The target is a transglycosylase SLT domain-containing protein from Pseudomonadota, and the sequence used may represent just one of its domains.

Target sequence: MAPKPKKKIHSHKDKLTPKSVTAPQKVEVDDTARLKEIRSLVEKNNQSSLPTDLIICQIYMESRFDSNPHNSDSSAKGLMQLLKAPIREMYRIENMQKPRSERLTDEEAFKKADVFHDSPSLLNDAINIQTGTKYLQMLIDKQKKKGASDPISEAYKDYRGLRNGIYYRKIKAMADKLKDNPESMQILRDGVK

The starting design was a 63-residue minibinder with two helices.

Starting sequence: SMTIDEAIEALEMRLKYKRDRLKDLESASNANSASGKAQIQSLKSFIKDAIEELEEAKKEKAQ

Predicted structure:
């Protein structure tokens, strides 16, 4: 039986309920325990030849290890902050590898890419890392085919859309230090200053 | 691969989003709590990074 309350006399405190952000617990997703979790996720899900420590540093620079940052928008998703343009290029590259009879137009491929990017899948840490590292590997492979003397550095320039090389040099410097001290959050924090 | 114009547009959009989010955090009821202050400080760090990246991108485009 579900008795109806006779009446509620309580003051309503009112809820002053701001629609607050449910103040997530601190930005401390950047602690040593979280670093260990991220390392395990990267080890299991990396689809590239890139070293684990490099991908960890990239994730830290992009999201501070937050799987769903409050500052993300529909164009930047998850741990690696994946944008629509990279996902569209990934779909275009895969489409061009199909037999001609199975090949879509670029417009059709981009529609599929956008459906994937808009889906909740990229907020899943494993799928996010798989997707971003797969795209990086595609760019590395392209640069190797072009005969680049440093395919990884050139791939990161393609990834960023900038030719100055600062992004890759920054995460590589962090990763070299992290390799020597794999549990050091301080190296990560210092690297993003 | 992204073009420089796509990179700049993405950086500008992410910076705008972060600034709007900062405004929301600074006006939230918990802004003065330890947790709220930490979130605000972290977001300011992201905003500083975004401004620096955008400045570098604009320099590259001007070359």
């Amino acid at each position: 039986m579900a008795p109806k309350p006779k009446k509620k006399i309580h003051s309503h405190k009112d809820k002053l309920t701001p629609k607050s952000v449910t103040a997530p617990q601190k930005v401390e997703v950047d602690d040593t325990a979280r670093l260990k979790e991220i390392r395990s996720l990267v080890e299991k899900n990396n689809q590239s030849s890139l070293p684990t420590d490099l991908i960890i540093c990239q994730i830290y620079m992009e999201s501070r290890f937050d799987s769903n940052p409050h500052n993300s928008d529909s164009s930047a998703k998850g741990l690696m902050q994946l944008l629509k343009a990279p996902i569209r290029e990934m779909y275009r590259i895969e489409n061009m590898q199909k037999p001609r009879s199975e090949r879509l137009t670029d417009e059709e491929a981009f529609k599929k890419a956008d459906v994937f990017h808009d889906s909740p899948s990229l907020l899943n840490d494993a799928i996010n890392i798989q997707t971003g590292t797969k795209y990086l590997q595609m760019l590395i492979d392209k640069q190797k085919k072009k005969g680049a003397s440093d395919p990884i550095s050139e791939a990161y320039k393609d990834y960023r859309g900038l030719r100055n090389g600062i992004y890759y040099r920054k995460i590589k410097a962090m990763a070299d230090k992290l390799k020597d001290n794999p549990e050091s959050m301080q190296i990560l924090r210092d690297g993003v200053k | 691969s992204m073009t420089i114009d796509e990179a700049i547009e993405a950086l500008e959009m992410r910076l705008k989003y972060k600034r709007d989010r900062l405004k929301d955090l600074e006006s939230a009821s918990n802004a003065n709590s330890a947790s709220g202050k930490a979130q605000i400080q972290s977001l300011k760090s992201f905003i500083k990074d975004a401004i620096e990246e955008l400045e570098e991108a604009k320099k590259e485009k001007a070359q």

The site on the target took in a helical patch around Glu62, the loop from Pro69 to Ser74, and the stretch from Asp158 to Asn164. Every structure and outcome here was computed, so statements about binding are predictions and not measurements. Each variant was made by swapping binder residues in the running best, then compared with it.

M2N/Q39F ranked lower than the starting design, and no reliable binding pose emerged. Met2, in the binder's N-terminal loop, had made a backbone-to-backbone hydrogen bond with the target's Asp158, while Gln39 in helix 2 had no lasting contact. Asparagine can make the same backbone bond, so losing methionine's hydrophobic side chain may have mattered, although the new phenylalanine could also have contributed.

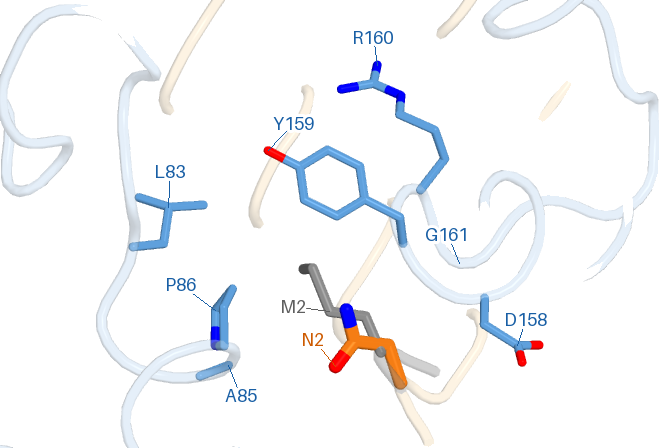
The M2N swap near the target's Leu83, Pro86 and Asp158, with the old side chain in gray, the new one in orange and target residues in blue. Dashes in these pictures mark polar contacts in a single prediction; a bond that most other predictions lack is treated as absent in the text.

Y17A/A57I fell far below the running best and could not be placed on the target with confidence. Tyr17 in helix 1 had hydrogen-bonded to the backbone of the target's His70 and rested against His70 and Ser72. Alanine offers no side-chain hydrogen bond. In helix 2, isoleucine added bulk where Ala57 had met the target's Leu162, so either swap could have been responsible.

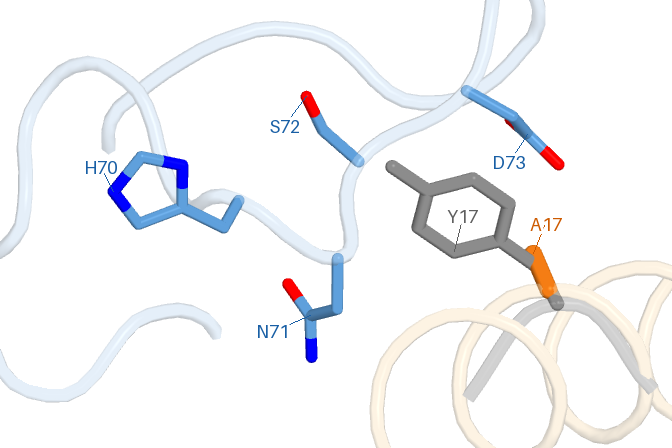
Y17A, overlaid on the earlier design's pose, beside target residues His70 to Asp73.

With I4V/R21M, the ranking was essentially unchanged. Ile4 had lain against the target's Leu162, whereas the shorter valine only grazed Gly161 and Leu162. Met21 gave up arginine's hydrogen bond to the backbone of the target's His70 but leaned on His70 and Asn71. The binder's Met2 also lost its backbone bond. Neither hydrogen bond appeared essential in this setting, and the starting design stayed in place.

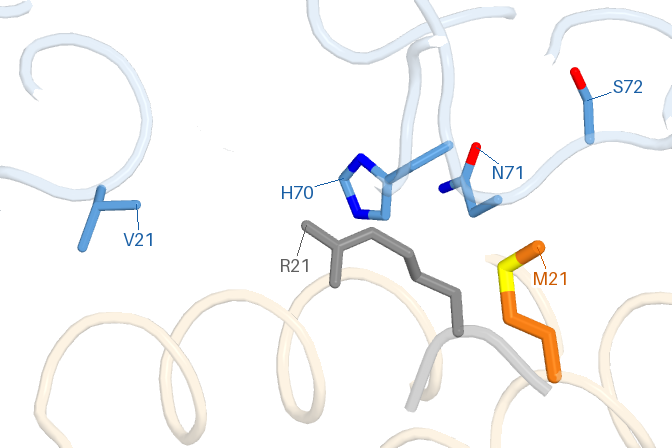
R21M next to the target's His70, Asn71 and Ser72.

Y17S/E60Q ranked far higher and became the running best. Ser17 only brushed the target's His70, Asn71 and Ser72, where tyrosine had made fuller contact. Gln60, near the end of helix 2, stayed against the target's Leu162 and Arg163, but its hydrogen bonds moved from the backbone of Arg163 and Asn164 to that of Gly161 and Arg163. Glutamine's amide can donate to backbone carbonyls, which a charged glutamate cannot.

Elsewhere, the binder's Lys16 gained a salt bridge with the target's Asp73, although its Asp20 also approached that acid. The binder's Ser45 bonded to the backbone of the target's Val192. Binder residues Ile4 and Ala7 left Leu162, and Asp49 lost its salt bridge with the target's Arg64. The smaller residue at 17 may have let helix 1 settle differently, but neither swap was tested alone.

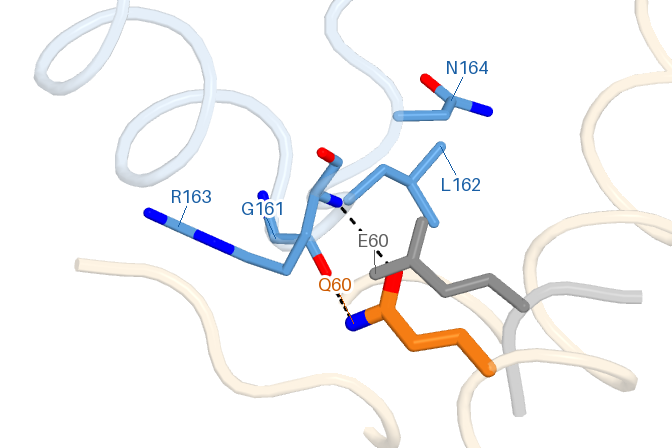
E60Q alongside target residues Gly161 to Asn164.

For M2Y/S17T, the result was a far lower rank and no dependable pose. Met2 had by now nestled against the target's Leu83 while bonding to the Asp158 backbone, and a rigid aromatic ring may fit there less well than a flexible chain. Threonine kept the hydroxyl at 17 but added a branch near the target's His70 loop, and it is less comfortable in a helix. The two effects could not be separated.

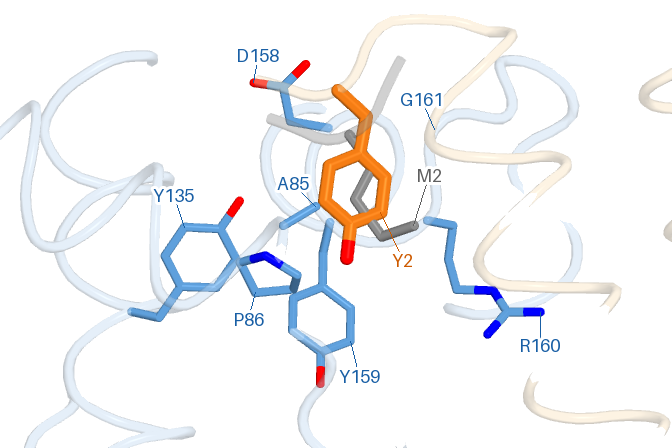
M2Y near the target's Pro86, Tyr135 and Asp158.

M13K/F46L also ranked far lower, with its placement unresolved. Met13 in helix 1 had rested on the target's Asp73, and Phe46 in helix 2 on the target's Glu62 and Arg64. Lysine near an aspartate looks attractive, but the binder's Lys16 already paired with that acid. Leucine remained hydrophobic yet lacked the flat ring that may suit this surface.

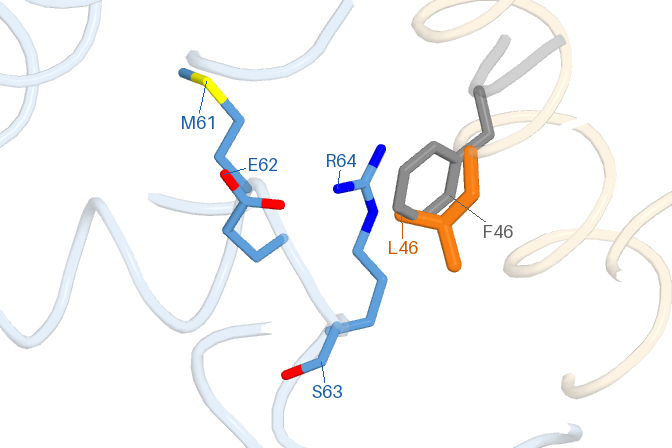
F46L beside target residues Met61 to Arg64.

R14Y/K16N dropped far down the ranking, and the binder shifted on the target. Arg14 in helix 1 had formed a salt bridge with the target's Glu62, despite lying near the target's positive Arg160. Tyr14 lay against the target's His70 instead, and Asn16 had no steady partner in place of Asp73. The binder's Lys18 picked up contact with His70, while Ser45 lost its bond. Removing these salt bridges together plausibly cost helix 1 its anchorage.

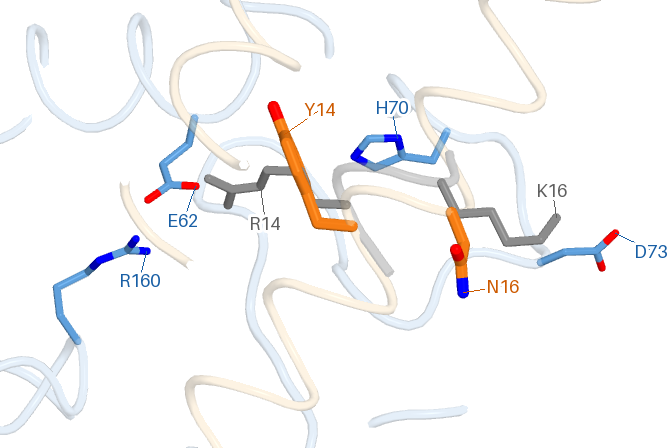
R14Y/K16N with the target's Glu62, His70, Asp73 and Arg160.

S35Y/A38R ranked higher and took over as the running best. Neither of these helix 2 positions had been in steady contact with the target. Tyr35 now just reached the target's Glu28, and Arg38 sat near the target's Arg189, a normally unfavorable meeting of like charges. These contacts do not explain the gain.

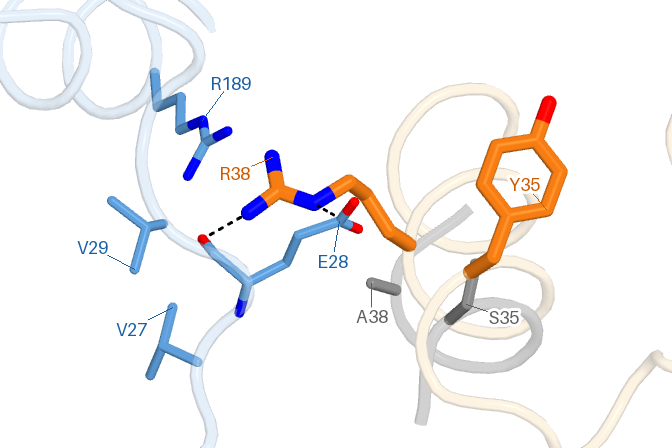
S35Y/A38R near the target's Val27, Glu28, Val29 and Arg189.

A7W/S42N landed far below this new running best, in a displaced pose. Ala7 in helix 1 had sat against the target's Gly161, and tryptophan spread over both Arg160 and Gly161. Asn42 in helix 2 met the target's Arg64 more fully than serine had. However, the binder's Ser1 lost its hold on the target's Tyr135, Lys142 and Asp158. Fresh contacts from Met2 to the target's Ala85 and from Arg14 to its Leu83 did not compensate. The large ring may have pushed helix 1 out of position.

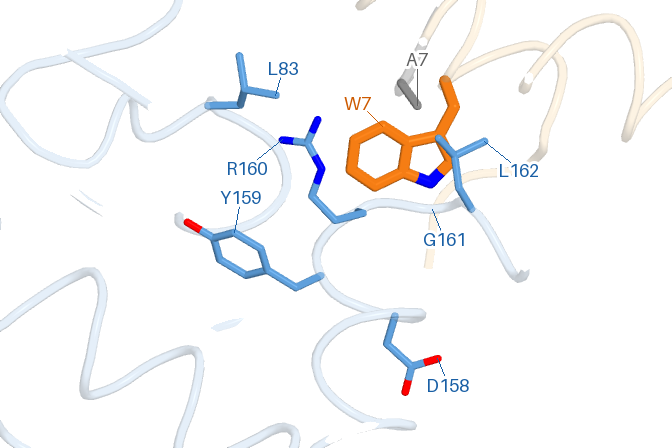
A7W beside the target's Leu83 and residues Asp158 to Leu162.

R21K/S42N came out about level and was not carried forward. Lys21 touched the target's His70 more lightly than arginine had, and Asn42 again lay against Arg64. The binder's Met13 lost contact with the target's Ser74, and Ser17 lost the hydrogen bonds it had by then formed to the backbone of His70 and Ser72. Since S42N was tolerated here, tryptophan was the likelier cause of the preceding drop.

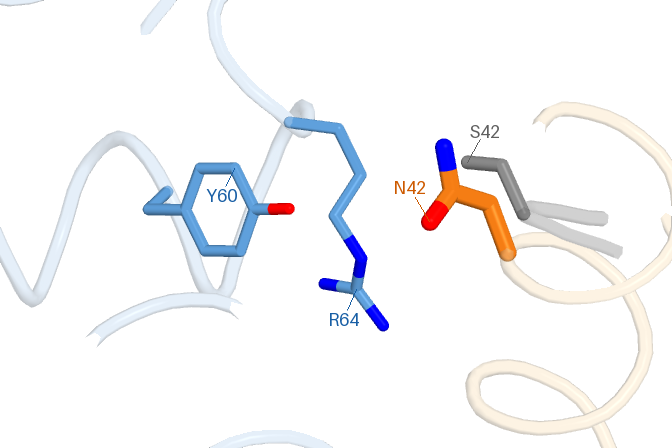
S42N near the target's Tyr60 and Arg64.

A7W/E56D ranked far lower and yielded no convincing pose. Glu56 in helix 2 had only skimmed the target's Asn164, so shortening it put little contact at risk. Suspicion again fell on replacing the small Ala7, which faced the target's Gly161.

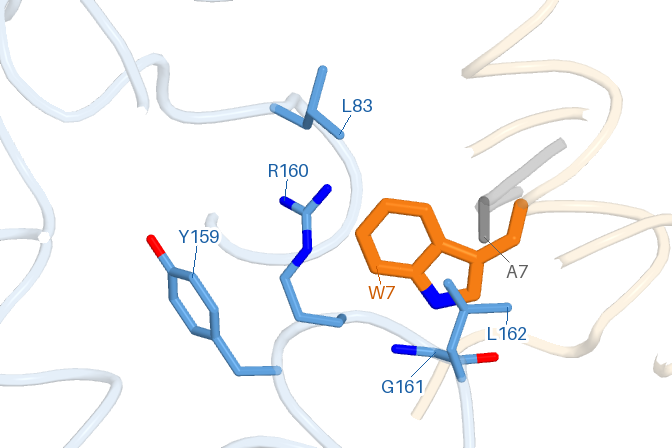
A7W with the target's Leu83, Arg160, Gly161 and Leu162.

R38H/E53N left the ranking about where it was, so the running best was kept. His38 had no lasting target contact, ending the close approach to Arg189. Asn53 in helix 2 gave up glutamate's salt bridge with the target's Arg160 and only grazed Arg160 and Leu162. Meanwhile, the binder's Arg14 moved clear of Arg160 and bonded to the Glu62 backbone, while Met13 and Lys16 lost packing against Asp73. Relief from repulsion may have offset the lost attractions.

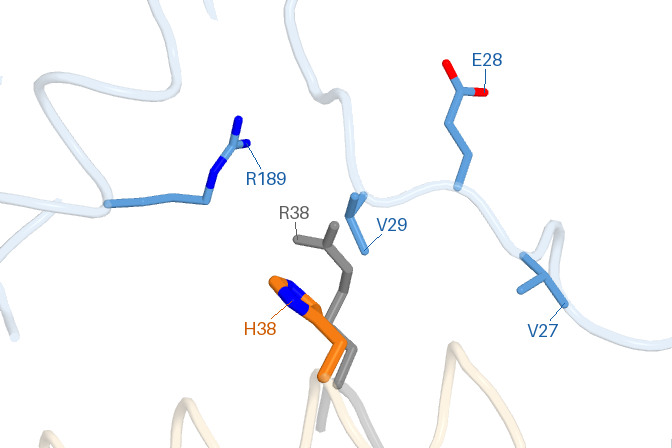
R38H near the target's Val27, Glu28, Val29 and Arg189.

A far lower rank followed A7W/R21K, whose pose remained uncertain. Before the swaps, Ala7 had rested on the target's Gly161 and Arg21 on its His70. Lysine at 21 had already been tolerated, whereas tryptophan at 7 had fared poorly with every partner. Glycine lets a neighboring helix come very close, probably leaving no room for so large a ring.

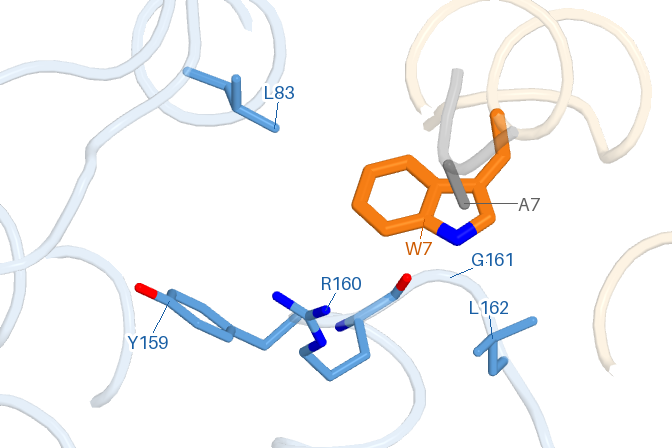
A7W beside the target's Leu83 and residues Tyr159 to Leu162.

R21W/F46K ranked far below the running best, without a trustworthy pose. Phe46 had covered the target's Glu62, Ser63 and Arg64, and lysine removed that aromatic surface while bringing positive charge toward Arg64. Tryptophan at 21 may also have fitted poorly against the target's His70, where flexible side chains had been accepted.

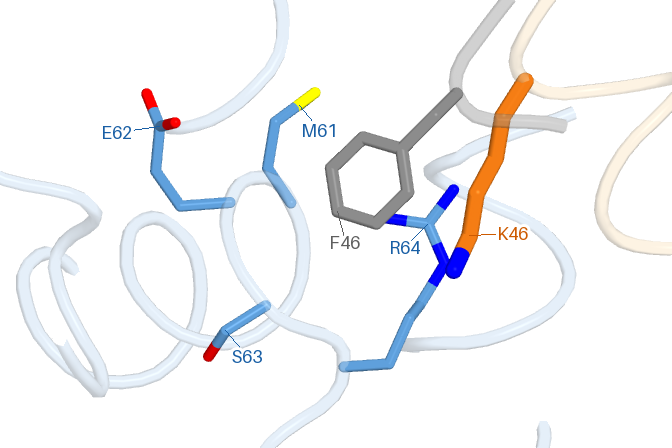
F46K alongside the target's Glu62, Ser63 and Arg64.

F46N/K48L likewise ranked far lower and found no clear placement. Lys48 in helix 2 had no steady target partner, which pointed to the small, polar asparagine being a poor substitute for Phe46 over the target's Glu62 to Arg64. Every replacement of that ring had accompanied a large drop, though always alongside another swap.

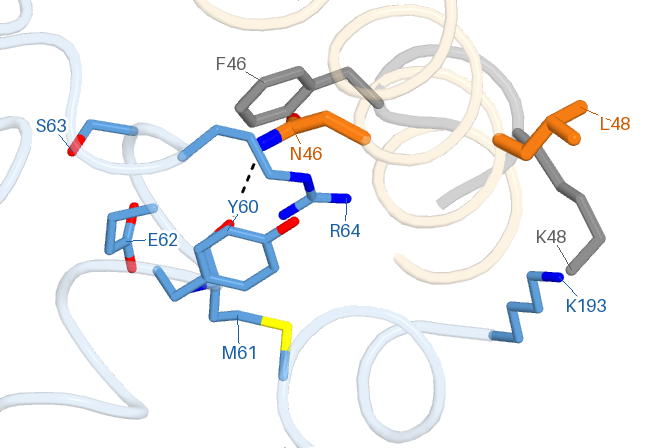
F46N/K48L near target residues Tyr60 to Arg64 and Lys193.

The best design overall carried Y17S/E60Q and S35Y/A38R. It ranked far higher than the start, and its predicted interface was confident.

Final sequence: SMTIDEAIEALEMRLKSKRDRLKDLESASNANSAYGKRQIQSLKSFIKDAIEELEEAKKQKAQ

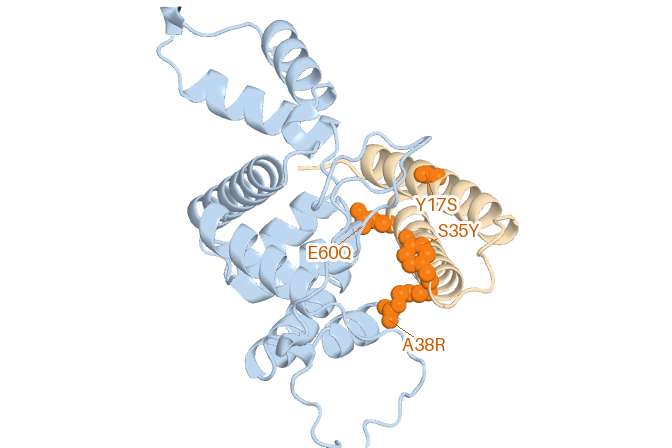
The whole final complex, with the target in pale blue, the binder in pale orange and the side chains that differ from the start as orange spheres.

For this target, the predictions favored a binder with an aromatic Phe46 over the target's Glu62 to Arg64, a small Ala7 against Gly161, and a flexible, hydrophobic Met2 by Leu83 and Pro86. They favored positive side chains at binder positions 14 and 16, paired with the target's Glu62 and Asp73. Ser17 and Gln60, introduced together, supplied neutral hydrogen-bonding groups for the target's backbone at His70 and Ser72 and at Gly161 and Arg163, respectively. Tyr35 with Arg38 was favored for unclear reasons, while binder positions 4, 21, 38, 42 and 53 tolerated some change. With the caution that all swaps came in pairs, the predictions argued against great bulk at 7, replacing Met2 or Phe46, and removing the positive charges at 14 and 16 together.